# Side chains at the interface of a globin and its minibinder

The target is a globin domain-containing protein from Actinomycetes, and the sequence shown may be a single domain of it.

Target sequence: MTPEQVTLVEESWTFVAPGLDGVAAGFYRRLFAADPTLVGMFGTDLAAQRARFVTELEQIIFSIRRHDVFLGRARPLGVRHKGYGVRPVHYRIAGTALLGTLAEALGERWNSELEKAWRLAYDVTAEALLMGAADAVRTQ

The binder is a helical minibinder of 87 residues.

Starting sequence: SMTPEEVRREYERIRAAAEATGDPDLQDAAYVMRFFSNRAVQLRRALEAEEPDDEEARARRRRLIALLRFYIRFYEDYYREFRRRRR

Predicted structure:
Amino acid sequence: MTPEQVTLVEESWTFVAPGLDGVAAGFYRRLFAADPTLVGMFGTDLAAQRARFVTELEQIIFSIRRHDVFLGRARPLGVRHKGYGVRPVHYRIAGTALLGTLAEALGERWNSELEKAWRLAYDVTAEALLMGAADAVRTQ
Amino acid sequence: SMTPEEVRREYERIRAAAEATGDPDLQDAAYVMRFFSNRAVQLRRALEAEEPDDEEARARRRRLIALLRFYIRFYEDYYREFRRRRR
Repeated sequence: MTPEQVTLVEESWTFVAPGLDGVAAGFYRRLFAADPTLVGMFGTDLAAQRARFVTELEQIIFSIRRHDVFLGRARPLGVRHKGYGVRPVHYRIAGTALLGTLAEALGERWNSELEKAWRLAYDVTAEALLMGAADAVRTQ
Repeated sequence: SMTPEEVRREYERIRAAAEATGDPDLQDAAYVMRFFSNRAVQLRRALEAEEPDDEEARARRRRLIALLRFYIRFYEDYYREFRRRRR
């Protein structure tokens, strides 16, 4: 990611943060519409869903701000996701749901440059998690 | 040992097979191989580059090489499984 793309993502997040409850609800609505079997993985408790969404969003922001430090955390986090039954395709579905949710939340602020920046931010995070999980499995 | 062109070709083949079959294992492979295809030139350059002078650049190069090794191993594991299923 370029420094300009990091700035775009960080600035857009300041506009999302005030409405996080609605944004989180929109994310899980899209996620479960795309794959209803994920309901068992995340449950339907709205407070827990919001907390998980906030945590995941903070991981993406941390990954683009401090990627070298994030790589040190990616192994246990990726292993935890794999333990829940998360597969690589589930990262794709979650990424699509996230981008659709952000597009709705940001409205006229959403454009092709911001979309590319968020897509890349999500992809570098997912890549680190997948690499981390694969290393743990290979040793067994 | 894969060139960037070979990576792109294999990604496109796996993606097409995933679309044609709906096979969840091929969908997984297609998602990961898209990342490899998108980075293939960058990762190849990092492998072939001379050691940089400063520690931040050396650390970044080491991470890119580790990522390249992950993608090659991932492809080799899925290629063996994919080939078995197509015989």

The site on the target is mostly helical. It runs from Arg87, in a loop, and neighboring Pro88 and Val89, across acidic Asp123 and Glu127, to nonpolar Leu130, Met131 and Ala134, with Arg138 beyond. The binder faces it with its second and third helices.

All structures and effects on binding described here are computed predictions, not laboratory measurements. Each variant is made from, and compared with, the best design so far, called the working design.

## Helix 2 and the target's acidic residues

How would you classify the Arg34 to Lys variant: affinity-enhancing, affinity-reducing or neutral?

Prediction: Affinity-reducing. The binder's Arg34 forms a salt bridge with the target's Asp123, whereas lysine hardly reaches it. The charge is the same, so the shorter side chain is a plausible cause. Arg34 stays.

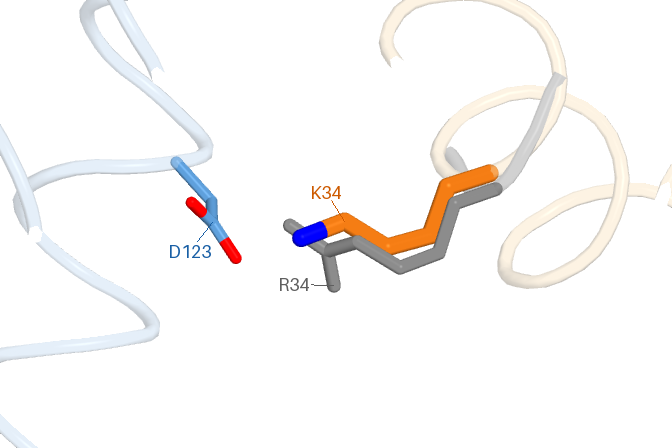
Arg34 to Lys beside target Asp123, with the old side chain in gray, the new one in orange and the target's residue in blue. Each close-up shows one of several predicted models, with close polar atoms joined by dashes; the text goes by what most predictions agree on, which may be fewer bonds.

Does Arg39 to His weaken or strengthen the binder's grip?

Prediction: It weakens the modelled grip greatly. The binder's Arg39 lies against the target's Glu127 and forms a salt bridge with it. With histidine, the binder cannot be placed reliably on the target. Shorter and usually uncharged, histidine probably cannot sustain that pairing, and Arg39 is retained.

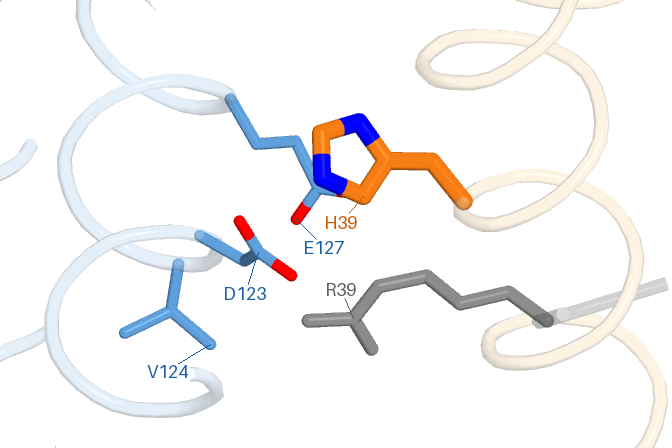
Arg39 to His, laid onto the earlier design's pose, with target Asp123, Val124 and Glu127.

Would you keep or drop the variant combining Asp25 to Glu and Phe35 to Leu?

Prediction: Keep it; computed binding improves. Glu25 gives up the salt bridge that Asp25 makes with the target's Arg87. Leu35 still rests on target Asp123 and Glu127, but both it and binder Tyr31 lose touch with target Leu130. Meanwhile, binder Phe36 settles against target Glu127, Leu130 and Met131. The smaller leucine may let the helix sit differently, though neither substitution can be credited alone. Both enter the working design.

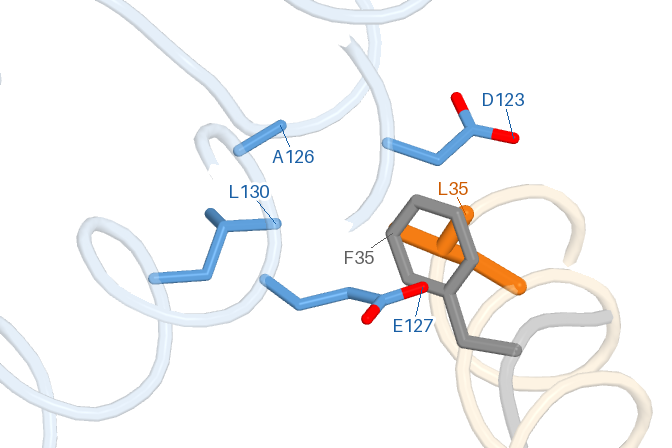
Phe35 to Leu, with target Asp123, Ala126, Glu127 and Leu130.

## Helix 3 and a neighboring position on helix 2

Is Phe70 to Arg affinity-enhancing, affinity-reducing or neutral?

Prediction: Affinity-enhancing. Phe70, on the binder's helix 3, touches the nonpolar patch in the starting design but has no stable contact in the working design. Arginine lies against the target's Met131 and forms a salt bridge with its Asp135. These gains apparently outweigh the renewed closeness of two positive residues, binder Arg73 and target Arg138. Arg70 is carried forward.

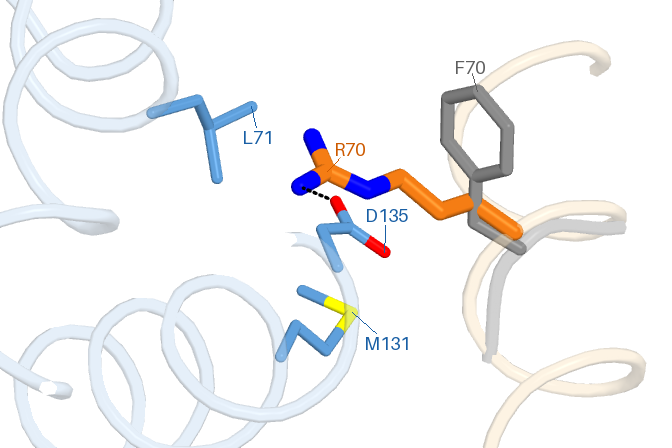
Phe70 to Arg, with target Leu71, Met131 and Asp135.

Does Asn38 to Arg tighten or loosen the grip?

Prediction: Neither; the expected grip is essentially unchanged. At this position on the binder's helix 2, neither side chain makes lasting contact with the target, so the added charge seems to have no partner. Asn38 stays.

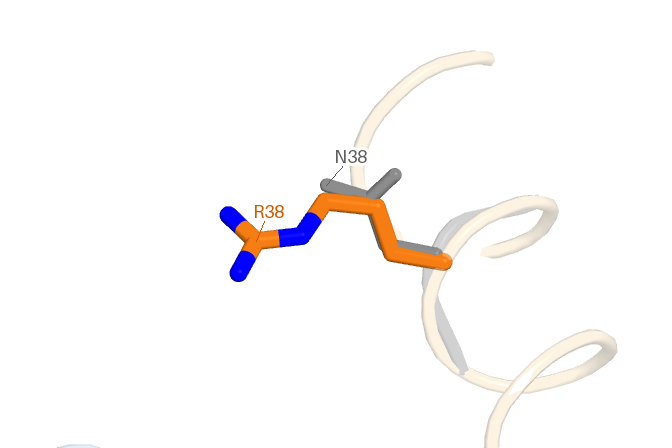
Asn38 to Arg, with no target residue close enough to be drawn.

Should the Tyr71 to Lys variant be kept or dropped?

Prediction: Keep it; modelled binding improves. The binder's Tyr71, on helix 3, hydrogen-bonds to the target's Glu127 and rests against that residue and Met131. Lysine preserves the packing, forms a salt bridge with Glu127 and hydrogen-bonds to target His67. A flexible carbon chain with a positive tip seems well suited to a spot where a methionine adjoins an acid.

Elsewhere, binder Gln27 meets target Val89, and binder Tyr31 gains a hydrogen bond to target Asp123 and contact with Ala126. The binder's Phe36 loses its contacts. Lys71 joins the working design.

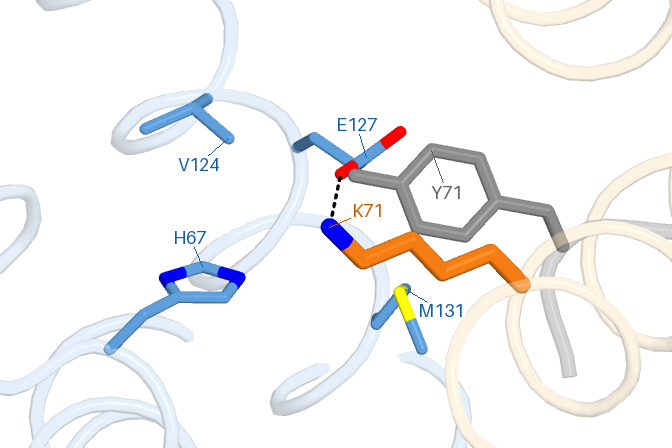
Tyr71 to Lys, with target His67, Val124, Glu127 and Met131.

Does Arg70 to Met count as affinity-enhancing, affinity-reducing or neutral?

Prediction: Neutral. With Lys71 in place, the binder's Arg70 no longer pairs with target Asp135 and only grazes target Leu71 and Met131. Methionine does the same, which suggests that the charge here now matters little. Arg70 remains.

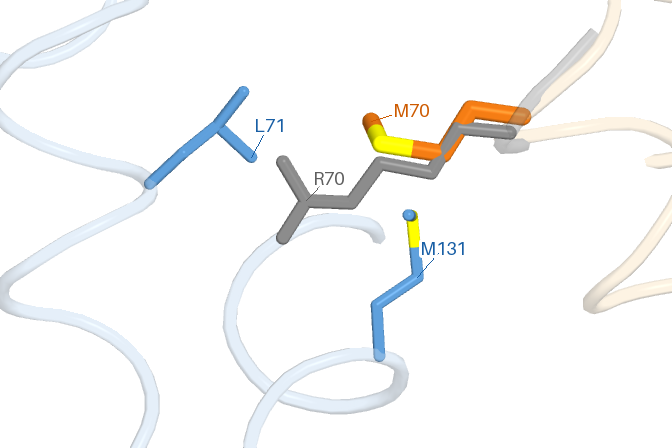
Arg70 to Met, with target Leu71 and Met131.

Is the grip weaker or stronger with Asp77 to Glu?

Prediction: Neither; the computed grip is about the same. Asp77, on the binder's helix 3, forms a salt bridge with the target's Arg138, which the longer glutamate only brushes. This bridge at the edge of the site may contribute little, as is common for ion pairs exposed to water. Asp77 is retained.

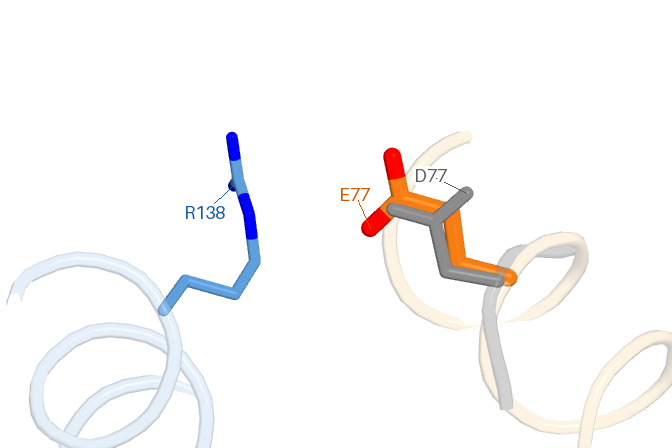
Asp77 to Glu, with target Arg138.

## Charged contacts with the target's Asp123, Arg87 and Glu127

Would you keep the Arg34 to Tyr variant or drop it?

Prediction: Either way; expected binding hardly shifts. The binder's Arg34 pairs with target Asp123 but also sits near the like charge of target Arg119. Tyrosine avoids that repulsion and replaces the salt bridge with a hydrogen bond and packing against Asp123. Taken with the lysine variant, this suggests that reaching Asp123 matters more than carrying a positive charge. The working design keeps Arg34.

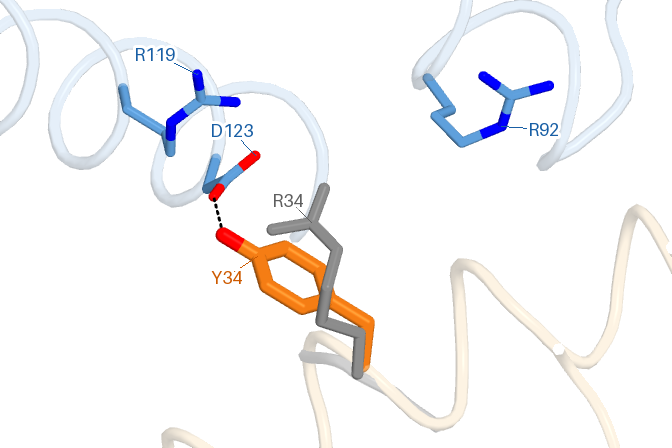
Arg34 to Tyr, with target Arg92, Arg119 and Asp123.

How would you classify the effect of Asp28 to Gln on affinity?

Prediction: Strongly affinity-reducing. Asp28, on the binder's helix 2, nestles against the target's Arg87 and Pro88, forming a salt bridge with Arg87 and a hydrogen bond to the backbone of Val89. With glutamine, no dependable bound arrangement emerges. Losing the charge and lengthening the side chain could each disturb this fit. Asp28 stays.

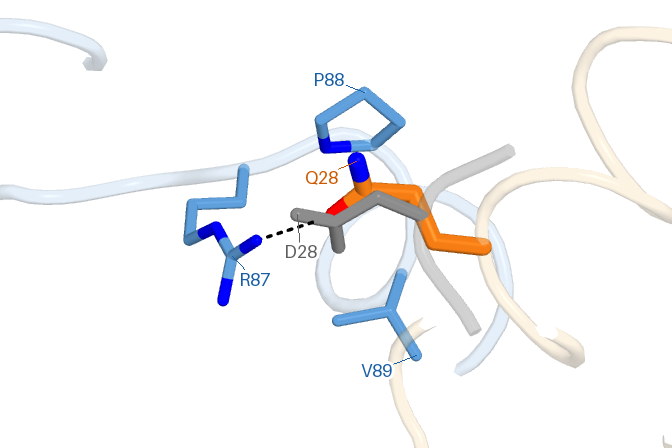
Asp28 to Gln, with target Arg87, Pro88 and Val89.

Do Arg39 to Gln and Lys71 to Glu together weaken or strengthen the grip?

Prediction: They weaken the modelled grip. Both existing binder residues form salt bridges with the target's Glu127. Gln39 scarcely reaches it, while Glu71 still lies against Glu127 and Met131 but sets one negative charge beside another. The lost charge pairing is a likely cause, though this variant cannot separate the two effects. Neither substitution is adopted.

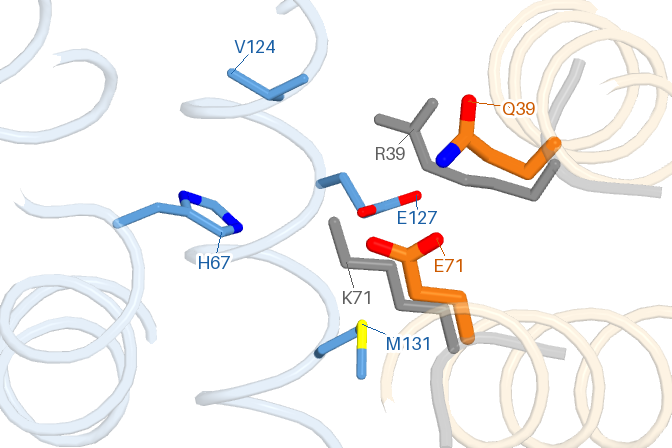
Lys71 to Glu and Arg39 to Gln, with target His67, Val124, Glu127 and Met131.

Is Asp28 to Pro a variant to keep or to drop?

Prediction: Drop it; computed binding suffers badly. The binder's placement on the target becomes uncertain. Proline can supply neither aspartate's salt bridge to target Arg87 nor its hydrogen bond to the Val89 backbone, and it may also distort helix 2.

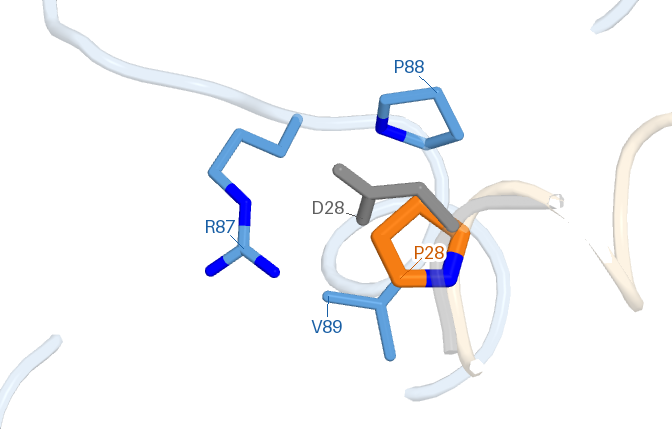
Asp28 to Pro, laid onto the earlier design's pose, with target Arg87, Pro88 and Val89.

Is Lys71 to Asp affinity-enhancing, affinity-reducing or neutral?

Prediction: Affinity-reducing. Aspartate still touches the target's Met131, but it loses the bonds to His67 and Glu127 and brings a like charge close to the latter. Binder Phe74 also parts from target Leu130. New contacts from binder Tyr31 to target Asp123 and Leu130, and a hydrogen bond from binder Asn38 to Asp123, do not make up the difference. With Arg39 untouched here, the result suggests that an acid at position 71 is unfavorable in itself. Lys71 stays.

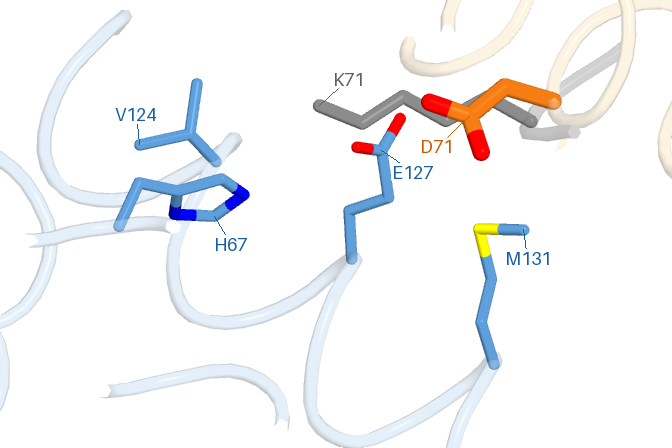
Lys71 to Asp, with target His67, Val124, Glu127 and Met131.

## Helix 2 and the surface around the target's Pro88

Does Tyr31 to Phe strengthen or weaken the grip?

Prediction: Neither; the expected grip barely changes. Both rings lie against the target's Pro88, Tyr91, Arg92 and Ala126. Phenylalanine loses the hydrogen bond to target Asp123 and adds contact with Leu130, so the hydroxyl is either dispensable or offset by the extra packing. Tyr31 remains in the working design.

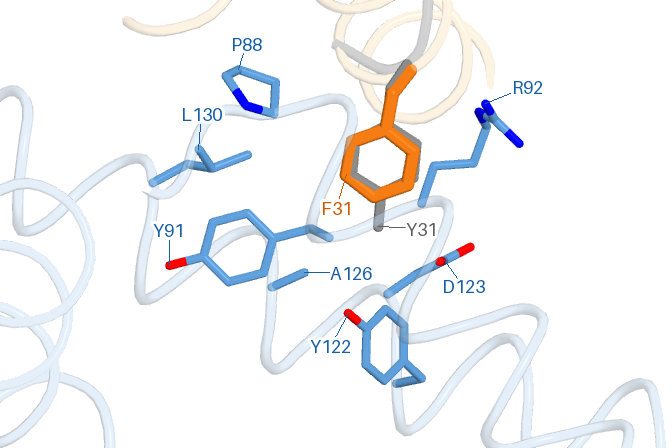
Tyr31 to Phe, with target Pro88, Tyr91, Arg92, Tyr122, Asp123, Ala126 and Leu130.

Would you keep or drop Pro24 to Asp?

Prediction: Either way; modelled binding stays about level. Both binder residues hydrogen-bond through the backbone to the target's Arg87. Aspartate adds packing and a salt bridge with that arginine, and binder Asp28 gains contact with target Val89. The contacts do not explain why these additions bring no benefit. Pro24 is retained.

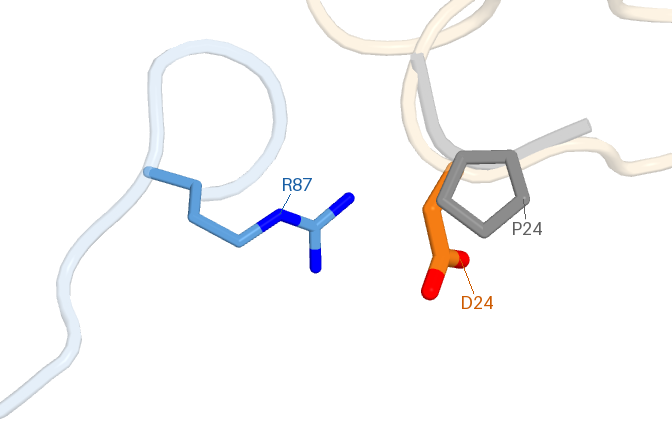
Pro24 to Asp, with target Arg87.

Does Asp28 to Phe enhance affinity, reduce it or leave it unchanged?

Prediction: It sharply reduces computed affinity, and no trustworthy position is found for the binder. A bulky nonpolar ring cannot reproduce aspartate's bonds to target Arg87 and the Val89 backbone. Since glutamine and proline fare similarly, the loss of the short acidic side chain is the likeliest common cause. Asp28 stays.

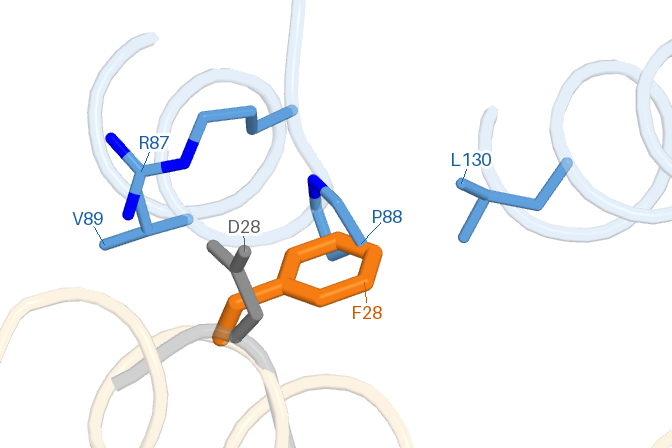
Asp28 to Phe, laid onto the earlier design's pose, with target Arg87, Pro88, Val89 and Leu130.

## The interface as a whole

The best design overall carries Asp25 to Glu, Phe35 to Leu, Phe70 to Arg and Tyr71 to Lys. It is predicted to bind far better than the starting design, and its interface is modelled with confidence.

Final sequence: SMTPEEVRREYERIRAAAEATGDPELQDAAYVMRLFSNRAVQLRRALEAEEPDDEEARARRRRLIALLRRKIRFYEDYYREFRRRRR

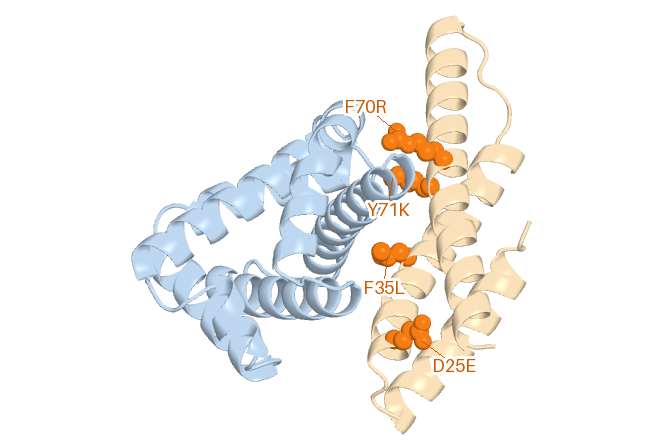
The whole final complex, with the target in pale blue, the binder in pale orange and the side chains that differ from the start as orange spheres.

What does this target want from a binder? The predictions favor matched charges in two places. One is aspartate at binder position 28, engaging the target's Arg87 and the backbone of Val89. The other is a pair of long, positive side chains, binder Arg39 and Lys71, converging on the target's Glu127.

Between them, the predictions favor a residue at position 34 that reaches target Asp123, as arginine and tyrosine do, and they accept either tyrosine or phenylalanine at 31 against target Pro88. Leu35 is favored in company with Glu25. In the final model, binder Phe74 covers the target's Leu130, Met131 and Ala134, and binder Tyr75 hydrogen-bonds to Glu127, though no variant tests either position. Positions 24, 38 and 77 tolerate the substitutions tried, as does 70 once Lys71 is present, so a salt bridge gained or lost does not always change predicted binding.

The predictions argue against replacing Asp28, and against histidine at 39, lysine at 34 or an acidic side chain at 71.